The binder, an antibody Fv, covered a helix rich in lysine and arginine on a YafQ family toxin from a type II toxin-antitoxin system, together with an adjoining hydrophobic patch and nearby strands and loops. All structures and outcomes here were computed, not measured.

Target: MTYTVHTTSKFERDIKRCKKRHLDINLLLETVEILKNTGSLPSQYHPHKLSGKYAGLWECHIQGDWLLIWSQDDTELILLFTDIGTHSDLF

Starting design: VH: QVQLVQSGAEVKKPGASVKVSCKGSGYTLTYNILHWVRQAPGQRLEWIGEIDTLRLEAKYNQKFKGRVTLTVDISASTAYMELSSLRSEDTAVYYCARDNYLIPMDIWGQGTLVTVSS VL: DVVMTQSPLSLPVTPGEPASISCRSSQSLVNFFRGSALNWYLQKPGQSPQLLIYGASNRFSGVPDRFSGSGSGTDFTLKISRVEAEDVGVYYCMQSVELPYTFGQGTKVEIK

Predicted complex (target, then binder):
């Protein structure tokens, strides 16, 4: 199954900031590709649902201190990427 | 059917504050970013700031340097922009505009004229 | 801040003729997963701005197909294939690639 990938304007702004701070874009692309093709991530990414401020969204670790946040609709096969950054950027 | 309805025109003196409201109609404000934009007479549109109604997080144009505060009352489906220490150059039409996270400023309020005169 | 520069600033047109408006940014507007973050608005006399084009080339719902957007990176164009009387007003480009969002000077389109 293949998910349709969407991004928010905020996510695109986050990427530009993270790229200036030397986020390895290839690691982001790899993570997105796995999600797009399978709807899930290997356990090393520590994928989990969030509570509080981001309740109902998913989070994973791309690389140590870099976090990726998205919403996932398994009925319509839609991934919406909303945030990327360090914990202090996002929380 | 989805609309943003703003409060009425205001006349203020220099040094005062103004608070403009923007009420969502036909939907709730809980899953948007609301932008605030102004237009002085004969001038281009100028972005003031945004508030993310899901995250309750505001970001501001540094030009306004602490004079602007954006807030939201979710239960009233209403966003507010407060601009303090008014100057004559703050005379403008102030707009709120919706961003549904995908398409920026797709729905605009009708505008609120704020006149600052001595 | 990203500087947006429009040309021309005044565009008198004859109904039925094409019109073209240029917008240039001081830096690239390219998004990583989406197209360029360049948007076009029309402000008709006495009205709020209304969205015409988003993402450089996507026509917003309800916008007539005589409006089209093109361009990438730093150079963008809005075209009206055949201008109608209802198209008069001021056209603005806006970048949404980074905060603060910034607008061009506007292009006043009027019937001559």
């Amino acid at each position: 199954m293949t998910y349709t990938v969407h991004t928010t304007s905020k996510f695109e702004r986050d990427i530009k900031r993270c790229k200036k701070r030397h986020l390895d874009i290839n690691l982001l692309l790899e993570t997105v590709e796995i999600l797009k093709n399978t709807g899930s991530l290997p356990s090393q990414y520590h994928p989990h649902k969030l509570s509080g401020k981001y309740a109902g969204l998913w989070e994973c670790h791309i690389q140590g201190d870099w976090l990726l946040i998205w919403s996932q609709d398994d009925t319509e096969l839609i991934l919406l990427f909303t945030d990327i950054g360090t914990h202090s950027d996002l929380f | 059917q989805v609309q943003l309805v703003q409060s009425g025109a205001e006349v203020k003196k220099p040094g005062a504050s103004v608070k403009v409201s923007c009420k969502g109609s036909g939907y709730t404000l809980t899953y948007n970013i609301l932008h605030w934009v102004r237009q002085a007479p004969g001038q281009r549109l100028e972005w003031i700031g945004e508030i993310d109604t899901l995250r309750l997080e505001a970001k501001y144009n540094q030009k306004f340097k602490g004079r602007v505060t954006l807030t939201v009352d979710i239960s009233a489906s209403t966003a507010y922009m407060e601009l303090s220490s008014l100057r004559s150059e703050d005379t403008a039409v102030y707009y709120c505009a919706r961003d549904n996270y995908l398409i920026p400023m797709d729905i605009w309020g009708q505008g609120t004229l704020v006149t600052v005169s001595s | 801040d990203v500087v947006m520069t429009q040309s021309p600033l005044s565009l008198p047109v004859t109904p039925g003729e094409p019109a073209s408006i240029s917008c240039r940014s001081s830096q690239s507007l390219v998004n990583f997963f989406r197209g360029s973050a360049l948007n076009w608005y029309l402000q008709k006399p006495g009205q709020s701005p209304q969205l015409l084009i988003y993402g450089a080339s996507n026509r917003f719902s309800g916008v007539p197909d005589r409006f089209s957007g093109s361009g990438s990176g730093t150079d963008f164009t809005l075209k009206i294939s055949r201008v109608e009387a209802e198209d008069v007003g001021v056209y603005y480009c806006m970048q949404s690639v980074e905060l603060p969002y910034t607008f061009g000077q506007g292009t006043k389109v009027e019937i001559k």

Numbering is sequential along each chain, and binder residues are marked heavy or light.

## Mutant 1: light 98 and 99

The edits were light Glu98 to Thr and light Leu99 to Asp. The glutamate had grazed target Arg13, while the leucine had rested against it. The pair made for a far worse predicted binder against the target. No reliable pose emerged. Losing the leucine's packing may have hurt, but neither edit was tested alone.

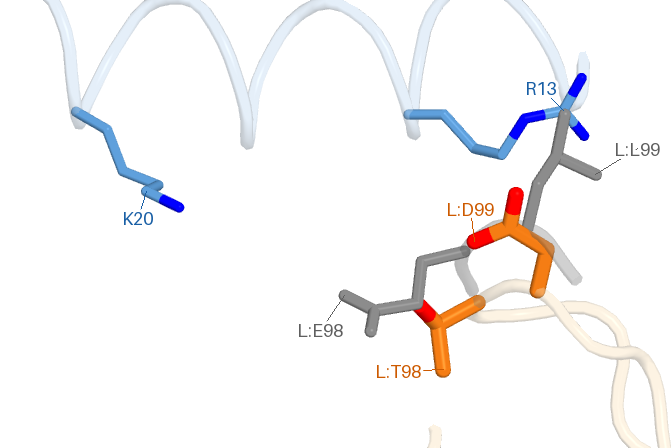
Light Leu99 to Asp and Glu98 to Thr are shown near target Arg13 and Lys20, with old side chains gray, new ones orange and target residues blue. In every panel, a dashed line is a polar contact in that particular model; the discussion ignores those that don't recur across predictions.

## Mutant 2: heavy 55 and light 32

Heavy Arg55 to Glu came with light Phe32 to Leu. The arginine had touched target Tyr54 and formed a salt bridge with target Asp83; the phenylalanine had lain against target Ile15, Ile25 and Leu29. Following these edits, the target was predicted to be bound about as well as by the running best, still the starting design. The glutamate paired with target Lys10 but sat near the like-charged Asp83, possibly an even trade. The leucine lost contact with target Ile25.

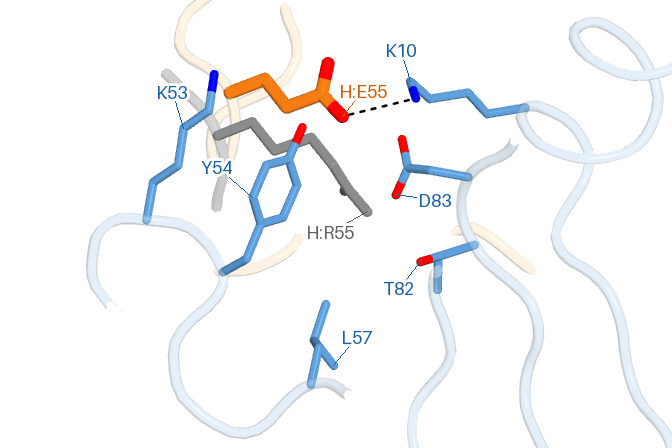
Heavy Arg55 to Glu is shown with target Lys10, Tyr54 and Asp83.

## Mutant 3: heavy 99

Heavy Asp99 to His changed a CDR-H3 residue that had only brushed target Ser9. With this edit, modelled binding came out far weaker than for the running best. The binder could not be placed confidently. So faint a contact does not explain the loss; the aspartate may have supported its loop's shape.

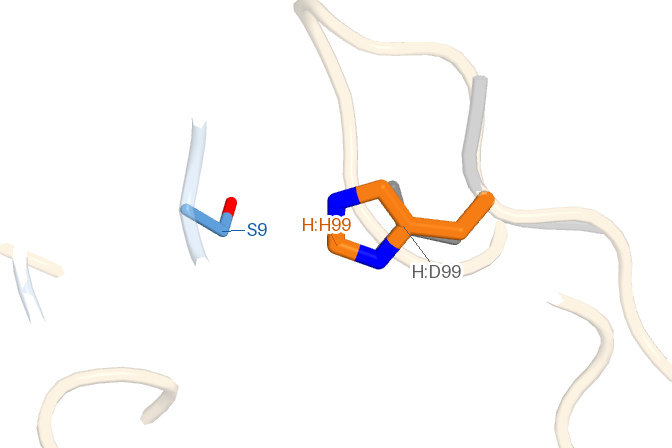
Heavy Asp99 to His is overlaid on the earlier pose beside target Ser9.

## Mutant 4: light 30

Light Val30 to Trp enlarged a residue that had scarcely reached target Lys16. The edit made for a far worse predicted binder. No dependable complex was modelled. The bulky indole perhaps disturbed CDR-L1, whose next residues met the target directly.

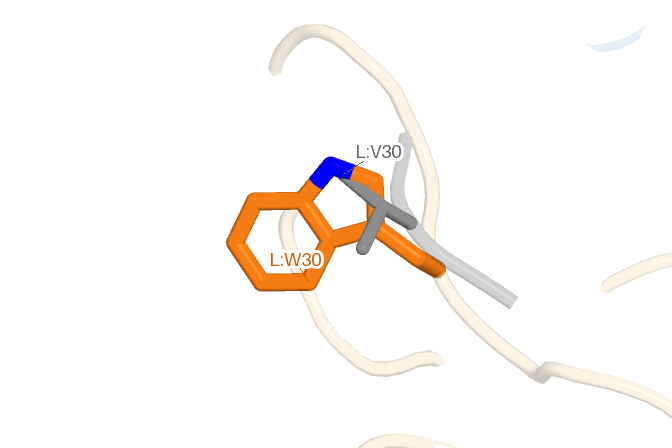
Light Val30 to Trp is shown with no target residue close enough to draw.

## Mutant 5: heavy 102

Heavy Leu102 to Trp replaced a side chain in marginal contact with target Thr7, Ser9 and Leu80. Following the edit, the target was expected to be bound worse than by the running best. The pose was uncertain, so crowding by the larger side chain is only a guess.

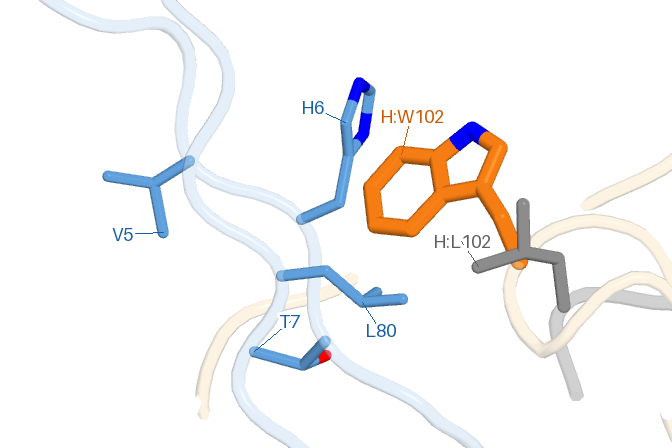
Heavy Leu102 to Trp is shown near target Val5, His6, Thr7 and Leu80.

## Mutant 6: light 32

Light Phe32 to Ile removed the ring lying on target Ile15, Ile25 and Leu29. With it, computed binding came out about equal to the running best. The isoleucine packed only against target Ile15 but kept the backbone hydrogen bond to target Glu12, suggesting that the ring was dispensable.

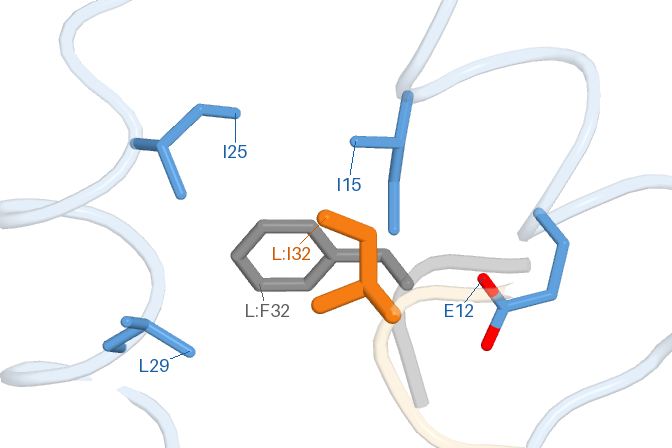
Light Phe32 to Ile is shown with target Glu12, Ile15, Ile25 and Leu29.

## Mutant 7: heavy 101

Heavy Tyr101 to Glu altered a residue that had leaned on target Thr8 and shared a backbone hydrogen bond with target Ser9. The edit made for a better predicted binder, which became the running best. Both contacts survived, while light Val97 eased away from target Lys16. No new contact explains the gain, though a negative charge may have suited the basic helix nearby.

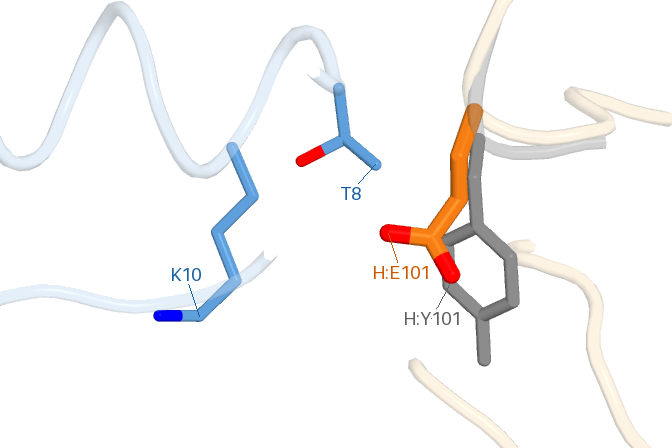
Heavy Tyr101 to Glu is shown beside target Thr8 and Lys10.

## Mutant 8: heavy 55 and light 99

Heavy Arg55 to Ser accompanied light Leu99 to Asp. The arginine had contacted target Lys10, Tyr54 and Asp83, and the leucine target Arg13. Following these edits, the target was predicted to be bound far worse than by the running best. No trustworthy pose was found. Both mutants carrying light Asp99 fared badly, casting suspicion on it without isolating it.

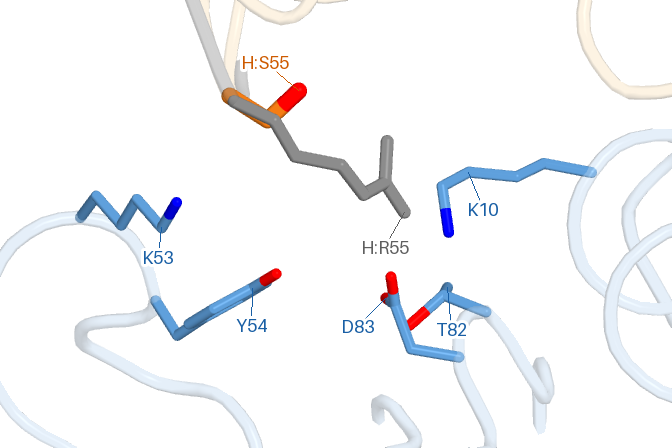
Heavy Arg55 to Ser is overlaid on the earlier pose near target Lys10, Tyr54 and Asp83.

## Mutant 9: light 97

Light Val97 to Gln put an amide where the valine had skimmed target Arg13 and Lys16. With this edit, modelled binding came out far weaker than for the running best. The glutamine found no stable partner. Light Glu98 gained a salt bridge to target Lys16, but light Arg34 lost its backbone hydrogen bond to target Glu12, so the light loops may have shifted unfavorably.

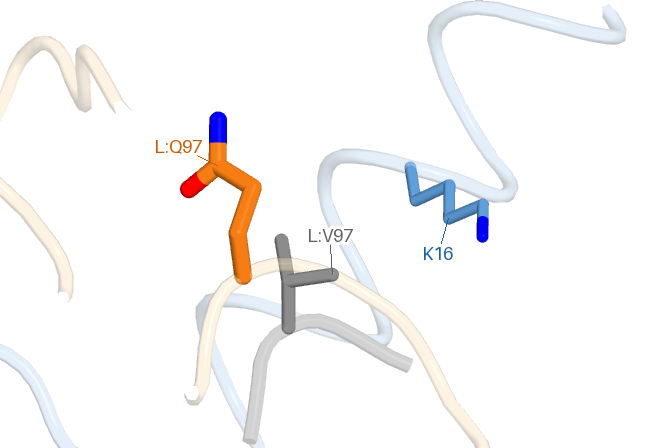
Light Val97 to Gln is shown beside target Lys16.

## Mutant 10: light 32 and 97

Light Phe32 to Leu was combined with light Val97 to Tyr. The phenylalanine had covered target Ile15, Ile25 and Leu29, while the valine had hardly met target Arg13 and Lys16. Together they made for a better predicted binder, and both were carried forward. The leucine kept all three packing partners. The tyrosine lay against target Lys16, with a backbone hydrogen bond to it, and light Asn31 also bonded to that lysine. Closer engagement of the lysine plausibly helped, although the credit belongs to the pair.

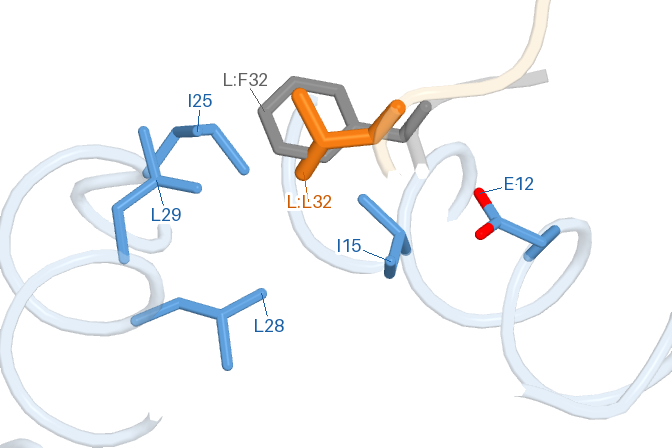
Light Phe32 to Leu is shown with target Glu12, Ile15, Ile25, Leu28 and Leu29.

## Mutant 11: heavy 55 and light 97

Heavy Arg55 to Tyr came with light Tyr97 to Glu. The arginine had bonded to target Asp83 and the backbone of target Leu90; the tyrosine had held target Lys16. Following the edits, the target was expected to be bound far worse than by the running best. The model settled on no clear pose. Losing the salt bridge, the ring's packing or both could have been responsible.

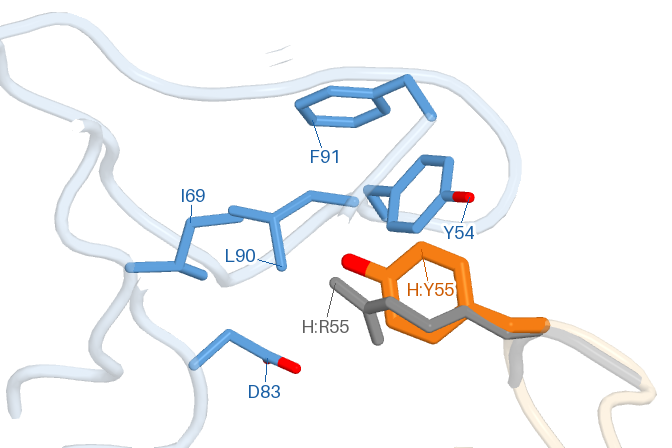
Heavy Arg55 to Tyr is overlaid on the earlier pose near target Tyr54, Asp83 and Leu90.

## Mutant 12: heavy 50

Heavy Glu50 to Trp replaced the salt-bridge partner of target Arg13. With it, computed binding came out weaker than for the running best. The tryptophan only grazed that arginine, and heavy Leu54 lost target Lys53 and Tyr54, despite contacts gained elsewhere. The missing charge pair probably mattered.

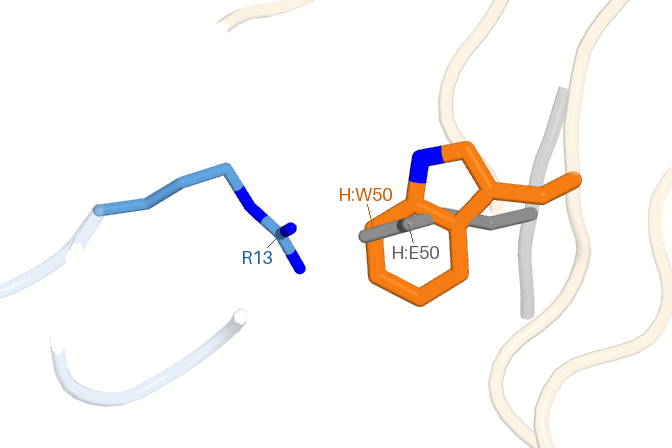
Heavy Glu50 to Trp is shown beside target Arg13.

## Mutant 13: light 33

Light Phe33 to Ser shrank a residue that had sat among target Thr7, Phe11, Glu12, Ile15, Leu28, Leu29 and Val32. The edit made for a far worse predicted binder. No convincing pose remained, presumably because a small polar side chain could not fill this largely hydrophobic pocket.

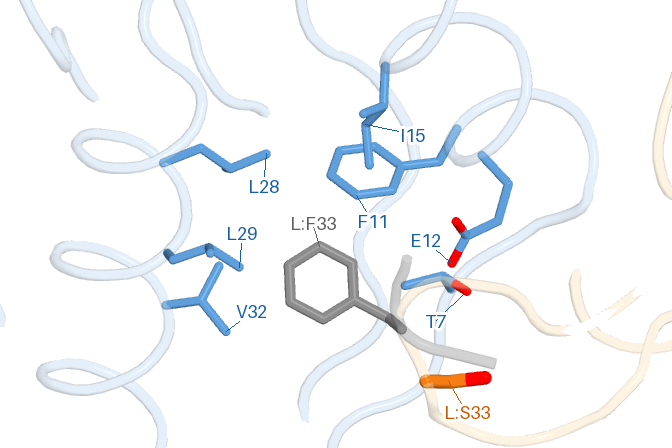
Light Phe33 to Ser is shown among target Phe11, Ile15, Leu28, Leu29 and Val32.

## Mutant 14: light 34

Light Arg34 to Ser shortened a residue that had packed against target Thr7 and Glu12 and hydrogen-bonded to target Ser9 and the Thr7 backbone. Following the edit, the target was predicted to be bound far better than by the running best, and the serine was kept. It bonded to target Glu12 through both backbone and side chain. A short hydroxyl likely fitted that carboxylate well, and shedding positive charge near a basic helix may also have helped.

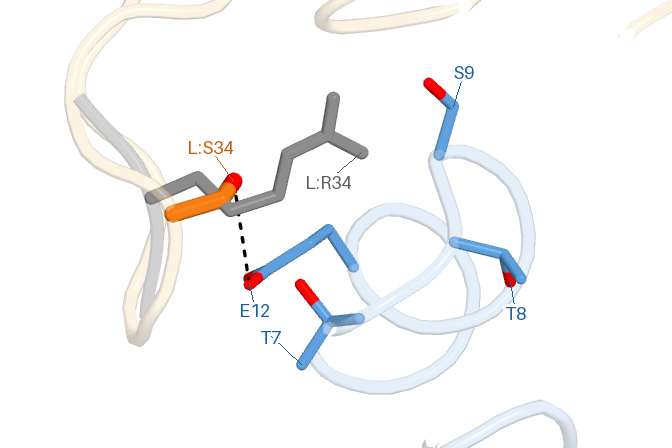
Light Arg34 to Ser is shown with target Thr7, Thr8, Ser9 and Glu12.

## Mutant 15: heavy 33

Heavy Ile33 to Gln changed a residue just within reach of target Lys10. With this edit, modelled binding came out about equal to the running best, which stayed in place. The glutamine packed against the lysine, apparently to little effect.

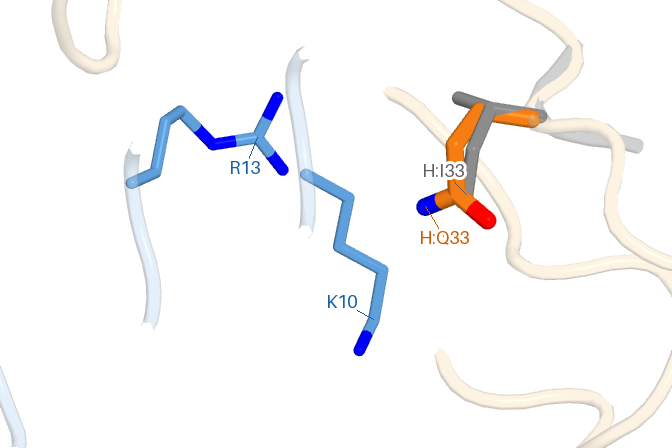
Heavy Ile33 to Gln is shown near target Lys10 and Arg13.

## What the predictions favored

The overall best was mutant 14, carrying heavy Tyr101 to Glu and light Phe32 to Leu, Arg34 to Ser and Val97 to Tyr. It was predicted to bind far better than the start, with a confidently modelled interface.

Final design: VH: QVQLVQSGAEVKKPGASVKVSCKGSGYTLTYNILHWVRQAPGQRLEWIGEIDTLRLEAKYNQKFKGRVTLTVDISASTAYMELSSLRSEDTAVYYCARDNELIPMDIWGQGTLVTVSS VL: DVVMTQSPLSLPVTPGEPASISCRSSQSLVNLFSGSALNWYLQKPGQSPQLLIYGASNRFSGVPDRFSGSGSGTDFTLKISRVEAEDVGVYYCMQSYELPYTFGQGTKVEIK

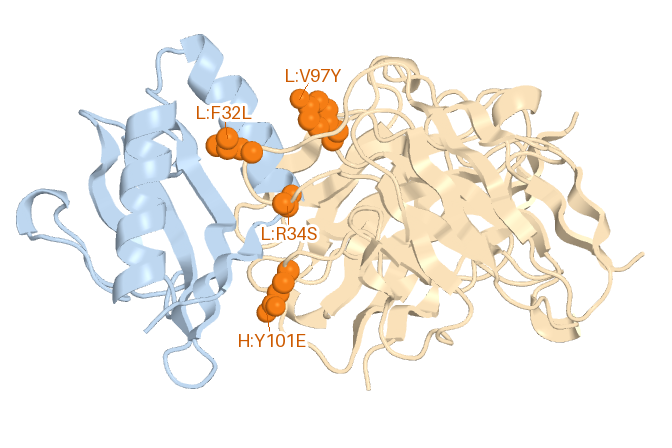
The final complex is shown with the target pale blue, the binder pale orange and side chains differing from the start as orange spheres.

On the light chain, the predictions favored a large hydrophobe, Phe33, in the target's pocket, and a small hydrogen-bonding residue, Ser34, at target Glu12. Light position 32 accepted Phe, Leu or Ile. Light Tyr97 and Leu99 supplied packing against target Lys16 and Arg13, though their support came from paired edits. On the heavy chain, acids were favored at 50, opposite target Arg13, and at 101. Heavy Arg55 paired with target Asp83, but Glu was tolerated there in one double mutant.

The predictions disfavored tryptophan at light 30, heavy 50 and heavy 102, histidine at heavy 99, serine at light 33 and glutamine at light 97. Pairs placing acids at light 97 or 99 also fared badly, suggesting that this target's basic side chains wanted nonpolar packing as well as opposite charge.